Engineer: The target is small ribosomal subunit protein bS6: MREYEAMFIFHPELTEEKLEENVKAVEKIIQDNAKGRLNTEVLGKKTLAYPIRKVNEGYYVNYDFDAPPVAIDKIKAALKHSDNILRFIIFAKDSKK
The starting binder is a nanobody: QWQLVESGGGLVQAGGSLRLSCTASGFTISEYPTGWYRQTAGNEREWVAFIISETEIQYADSVKGRFTISRDNAKNTVYLQMNSLKPEDTAVYYCAAVSARLNEVLHWGQGTPVTVSS

Folding the sequences together gives this model.
Amino acid sequence: MREYEAMFIFHPELTEEKLEENVKAVEKIIQDNAKGRLNTEVLGKKTLAYPIRKVNEGYYVNYDFDAPPVAIDKIKAALKHSDNILRFIIFAKDSKK
Amino acid sequence: QWQLVESGGGLVQAGGSLRLSCTASGFTISEYPTGWYRQTAGNEREWVAFIISETEIQYADSVKGRFTISRDNAKNTVYLQMNSLKPEDTAVYYCAAVSARLNEVLHWGQGTPVTVSS
């Protein structure tokens, strides 16, 4: 088990109800594959420094979780086709970068 | 300490060209999405051009085909080549380094003014 963080940016046009559904869907994907600790922090809507898919803002959500390293590729694969996620990055917390 | 220093601004006639430079110190510029914003009086800063990675560069629609962003890693410097300049390109141009993780500006330069006369 390693400690990971993931920063997700969700589409800005989501309603509050749809945002919550998408945030929870990502939680379920992480929990189903990692089966460990998970803490979710909704950071709110922020302006992007540069656009992603022609949008200039998004909802930022941080997931702090424990996972075996083999689960990371499965989590990424499960999220590959989500239209409501503008971008996500997963990184190990003990990374020097 | 992180610093970004812009240079190359000035007065130029419409149709002319300028090359802006942005030199970084305290960090390695190639490790971050880096690019340019501009700001006219009374308005918010607007993005202009960014190098997101070695293979991904984006331009605002208003500058596509006229401006070219490039980077010299050995000099820790990002450039903005501005061709076919128009009076509406008149602005203070700012260099910015961006967190790839957050898509947020981490550090701004001080700005270099560009005036395009008709």
How does it sit?

Analyst: The structures and binding effects here are plausible, but all are computed rather than measured. Numbering runs sequentially along each chain, without an antibody scheme.

The binder's Pro33, Phe50, Ile52 and Val98 gather around Tyr50 in a target loop. From the framework, Trp47 rests on target Pro51, and Tyr37 hydrogen-bonds to the backbone of target Ala49. CDR3 residues 100 to 104 span that loop and the neighbouring strands, reaching the target's Glu5, Met7, Lys46, Tyr60, Arg87 and Phe91.

Engineer: Each step builds on the incumbent, the best design so far. Does Arg101Gly in CDR3 improve predicted binding?

Analyst: No, it makes it far worse. Arg101 forms a salt bridge with target Glu5, lies against Phe91 and hydrogen-bonds through its backbone to Arg87. The glycine variant has no reliable pose. Removing the side chain probably both empties this patch and loosens the loop.

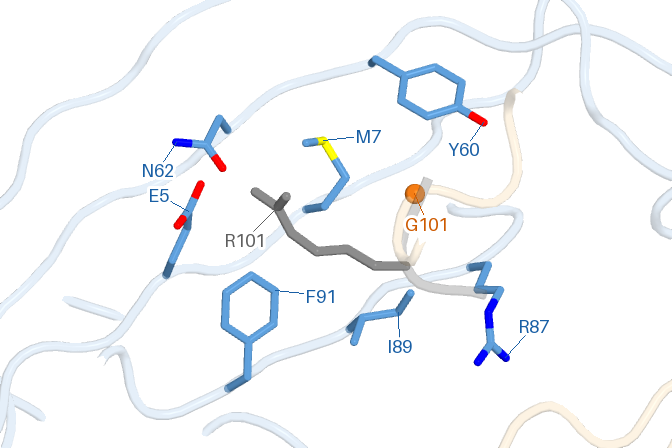
Arg101Gly, with the old side chain gray, the new residue orange and target residues blue, including Glu5, Arg87 and Phe91. Dashes in these pictures mark polar contacts in a single prediction; the text follows the consensus of the predictions, so the two can differ.

Engineer: Is the Glu104Tyr variant predicted to bind more strongly?

Analyst: No, it appears to bind more weakly. Glu104 in CDR3 pairs with target Lys46, and with tyrosine the binder's placement becomes uncertain. The bulky ring may give up that polar contact without supplying a suitable replacement.

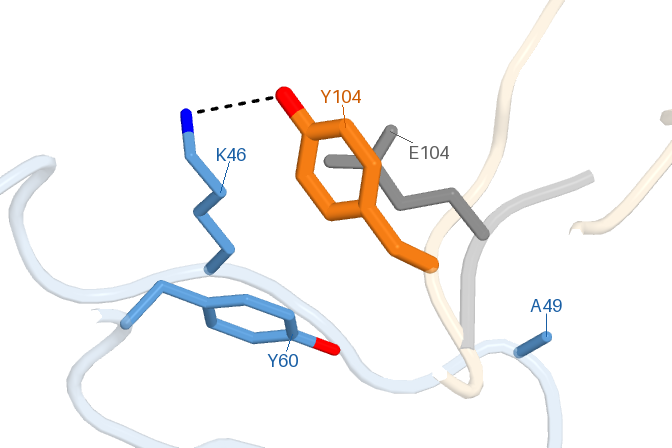
Glu104Tyr beside target Lys46, Ala49 and Tyr60.

Engineer: Relative to the incumbent, would Ala100Ser be expected to raise or lower binding?

Analyst: Neither; it would likely leave binding unchanged. This CDR3 residue hydrogen-bonds to target Arg87 through its backbone, as serine also does. The added hydroxyl seems to contribute little, and alanine stays.

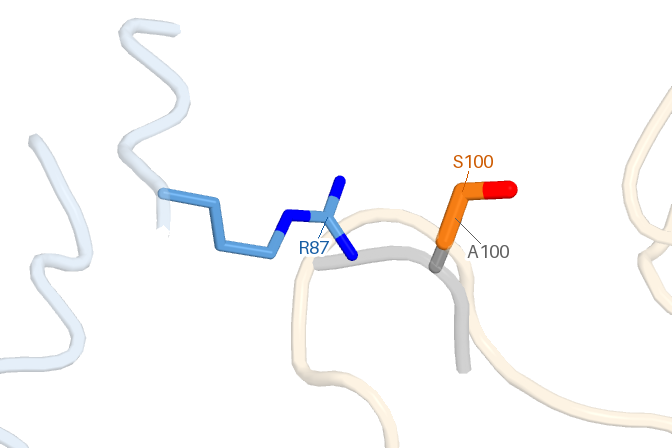
Ala100Ser with target Arg87.

Engineer: Does Val98Trp improve modelled binding?

Analyst: No, it makes it worse. Val98 in CDR3 nestles against target Ala49 and Tyr50, while the tryptophan variant cannot be placed with confidence. The likely problem is a large ring in a space that suits a compact side chain.

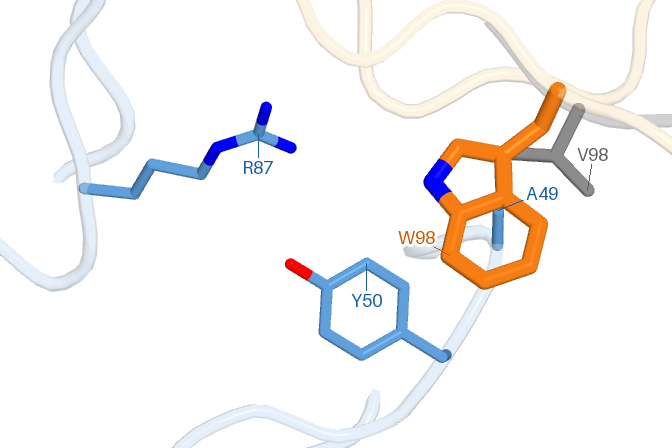
Val98Trp near target Ala49, Tyr50 and Arg87.

Engineer: Is Arg101Asp predicted to bind more strongly?

Analyst: No, it appears to bind far more weakly. No dependable pose replaces arginine's contacts with target Glu5, Arg87 and Phe91. Aspartate may be repelled by Glu5, but glycine also fares badly, so a shared cause could be too little side chain to cover the surface around Phe91.

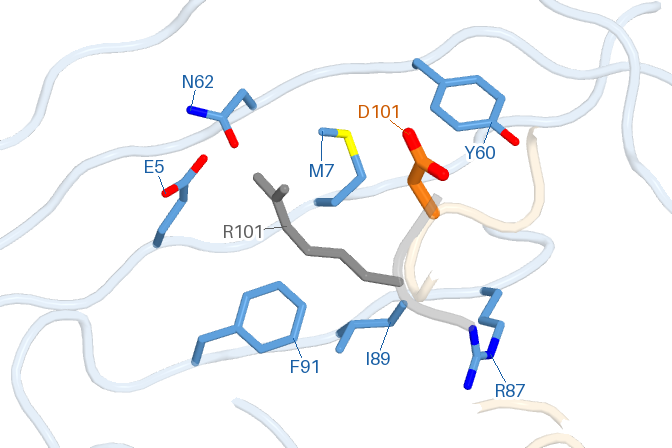
Arg101Asp with target residues including Glu5, Arg87 and Phe91.

Engineer: Would Glu104Pro be expected to raise or lower binding?

Analyst: Lower it, most likely. Proline cannot form glutamate's salt bridge to target Lys46, and the variant's contacts are uncertain. Its ring restricts the backbone and offers no polar group in exchange, either of which could matter. The starting design remains the incumbent.

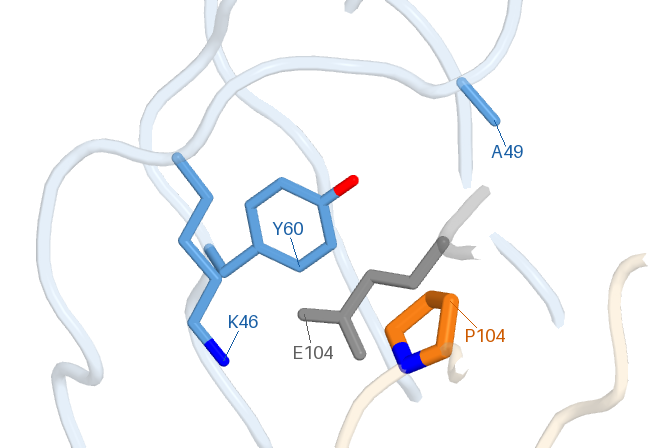
Glu104Pro laid onto the earlier design's pose, with target Lys46, Ala49 and Tyr60.

Engineer: Does Gln58Leu in CDR2 improve predicted binding?

Analyst: Yes. Glutamine only grazes target Pro51, whereas leucine settles against both Tyr50 and Pro51. Those rings present a largely nonpolar surface, which plausibly suits a branched hydrocarbon better than an amide. Leu58 is carried forward in the new incumbent.

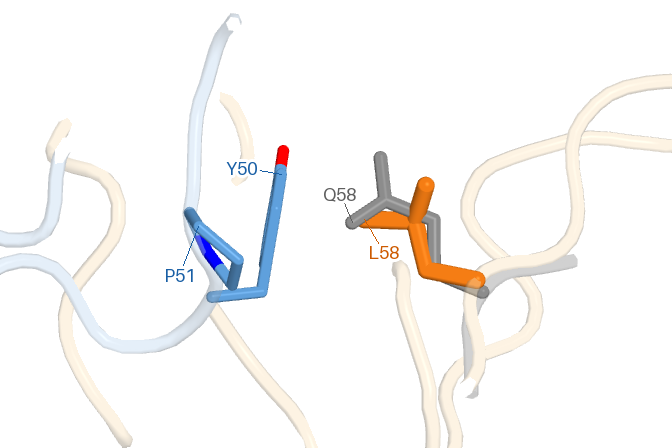
Gln58Leu beside target Tyr50 and Pro51.

Engineer: Is Leu58Tyr, at the same position, predicted to bind more strongly?

Analyst: No, it appears to bind far more weakly. Leucine's fit against target Tyr50 and Pro51 gives way to an unsettled pose. Tyrosine is longer, more rigid and polar at its tip, so the site may want a nonpolar group of moderate size. Leucine stays.

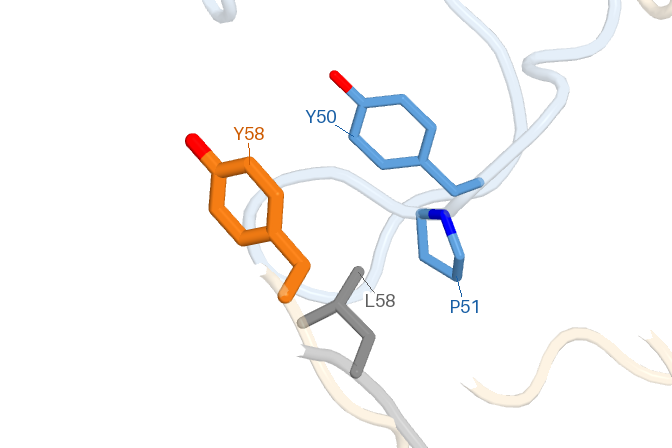
Leu58Tyr with target Tyr50 and Pro51.

Engineer: Would Asn103Met in CDR3 be expected to raise or lower binding?

Analyst: Neither; binding would likely stay about the same. Both residues touch target Leu48 and Tyr50 and make a backbone-to-backbone hydrogen bond with Ala49. Methionine gives up asparagine's side-chain bonds to the backbone of Ala49 and Tyr50 but reaches the target's Ile9, Ile52 and Arg87. Binder Leu102 also loses contact with target Met7. Gains and losses seem to cancel, and asparagine stays.

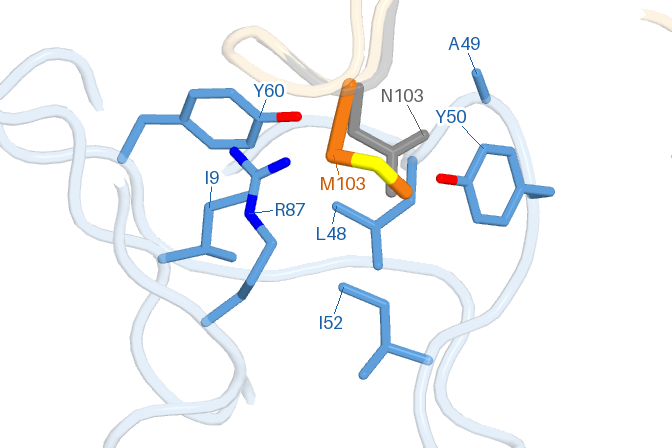
Asn103Met among target residues including Ile9, Leu48, Ala49, Tyr50 and Ile52.

Engineer: Does Glu104Gln improve computed binding?

Analyst: Yes. The salt bridge to target Lys46 goes, but glutamine hydrogen-bonds to the backbone of target Thr47 and to Tyr60, and also leans on that tyrosine. Its amide keeps glutamate's reach while adding a hydrogen-bond donor. That suggests the charge is dispensable when suitable polar contacts replace it, which tyrosine and proline presumably cannot arrange. Gln104 joins Leu58 in the incumbent.

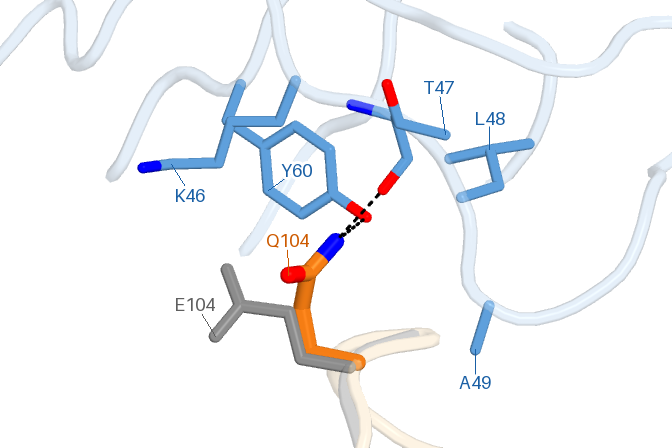
Glu104Gln with target residues including Lys46, Thr47 and Tyr60.

Engineer: Is the Asn103Leu variant predicted to bind more strongly?

Analyst: No, it appears comparable. Leucine keeps the backbone pairing with target Ala49 and the contact with Tyr50, and adds the target's Ile9, Ile52 and Arg87. It drops the Leu48 contact and asparagine's other hydrogen bonds to Ala49, Tyr50 and Tyr60, while binder Leu58 slips off target Pro51. As with methionine, extra packing seems merely to offset the losses, so asparagine remains.

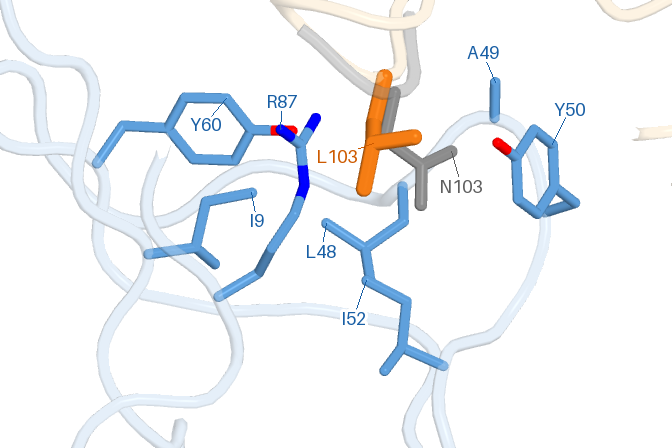
Asn103Leu among target residues including Ile9, Ala49, Tyr50, Ile52 and Tyr60.

Engineer: Would Phe50Leu in the binder's CDR2 be expected to raise or lower binding?

Analyst: Neither, most likely. Leucine still meets target Tyr50, as phenylalanine does. Binder Trp47 gains contact with that tyrosine, while Pro33 loses it and Leu58 leaves target Pro51. The rearrangement looks like an even trade in this design, and Phe50 is retained.

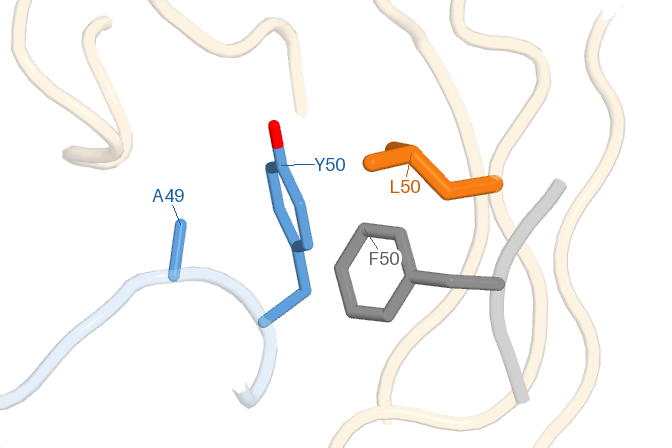
Phe50Leu beside target Ala49 and Tyr50.

Engineer: Does Pro33Met in CDR1 improve predicted binding?

Analyst: No, it makes it far worse. Methionine touches target Tyr50 as proline does, but binder Val98 loses that tyrosine and Leu58 loses target Pro51. Compact, rigid proline may help its neighbours fit, although the contacts alone do not explain so large a drop.

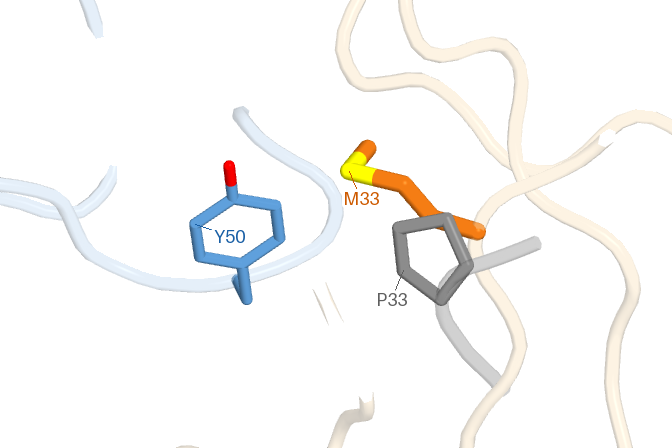
Pro33Met with target Tyr50.

Engineer: Is the Arg101Phe variant predicted to bind more strongly?

Analyst: Yes, it appears to. In this incumbent, Arg101 lies against target Ile89 and Phe91 without the salt bridge it has in the starting design. Phenylalanine keeps those contacts, extends across target Glu5, Ala6 and Met7, and makes a backbone hydrogen bond to Arg87. Taken with glycine and aspartate, this suggests that covering the largely nonpolar strand surface matters more than positive charge. Phe101 is carried forward.

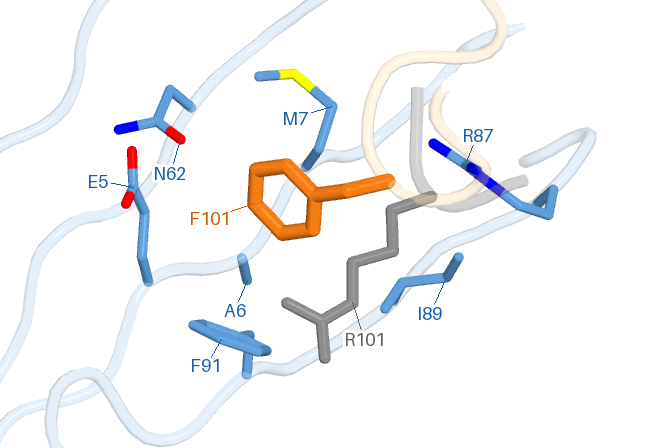
Arg101Phe with target residues including Glu5, Ala6, Met7, Ile89 and Phe91.

Engineer: On this incumbent, would Phe50Leu be expected to raise or lower binding?

Analyst: Lower it, most likely. Leucine again keeps contact with target Tyr50, which binder Trp47 gains and Pro33 loses, and Leu58 again leaves target Pro51. Binder Tyr37 also comes to rest on target Ala49. Such similar shifts do not explain why a previously neutral substitution now hurts, but tolerance in one design evidently need not transfer to another. Phe50 stays.

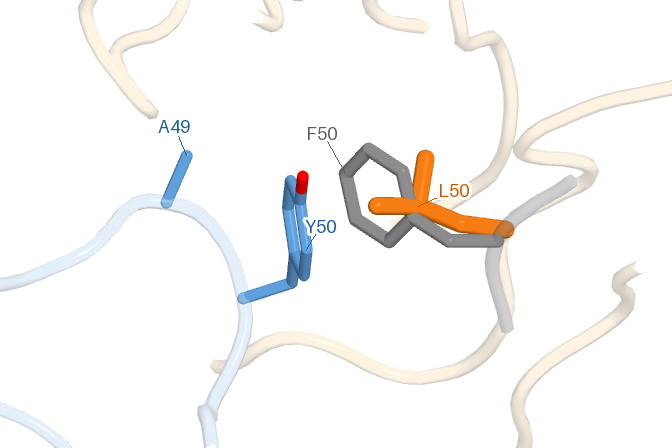
Phe50Leu near target Ala49 and Tyr50.

Engineer: Does Ile29Leu in CDR1 improve modelled binding?

Analyst: No, it's roughly neutral. Neither residue makes lasting contact with the target, so exchanging these similar side chains probably leaves the interface alone. Isoleucine stays.

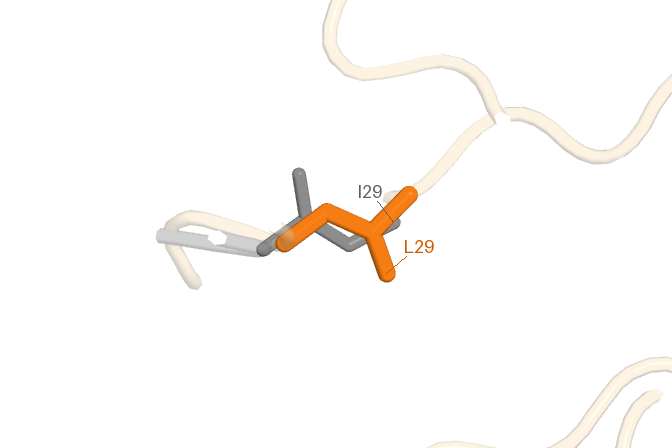
Ile29Leu, with no target residue close enough to be drawn.

Engineer: Which design is best overall?

Analyst: The one carrying Gln58Leu/Arg101Phe/Glu104Gln, which has a confidently modelled interface and is predicted to bind far better than the start: QWQLVESGGGLVQAGGSLRLSCTASGFTISEYPTGWYRQTAGNEREWVAFIISETEILYADSVKGRFTISRDNAKNTVYLQMNSLKPEDTAVYYCAAVSAFLNQVLHWGQGTPVTVSS

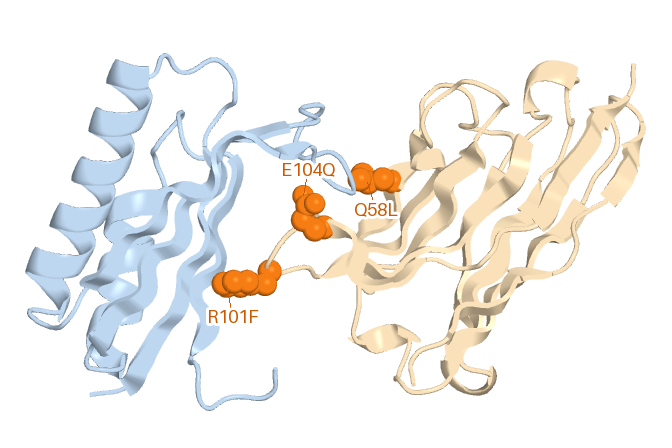
The whole final complex, with the target pale blue, the binder pale orange and the side chains that differ from the start as orange spheres.

Engineer: What does this target want from a binder?

Analyst: The predictions favor a snug nonpolar cradle for the target's Tyr50 and Pro51, formed by binder Pro33, Trp47, Phe50, Ile52, Leu58 and Val98. Leucine suits position 58, but extra bulk in this cradle is best avoided, given methionine at 33, tyrosine at 58 and tryptophan at 98. Phenylalanine is the safer choice at 50.

On the strands, they favor a large aromatic side chain at binder position 101, covering target Met7, Ile89 and Phe91, and strongly disfavor glycine or aspartate there. At 104 they prefer a neutral amide that bonds to target Thr47 and Tyr60 over glutamate, with tyrosine and proline worse than either.

Between these patches lie hydrogen bonds involving backbone: binder Tyr37 and Asn103 to target Ala49, Ala100 and Phe101 to target Arg87, and Leu102 and Asn103 to target Tyr60. Serine at 100 and methionine or leucine at 103 are tolerated, with no predicted gain.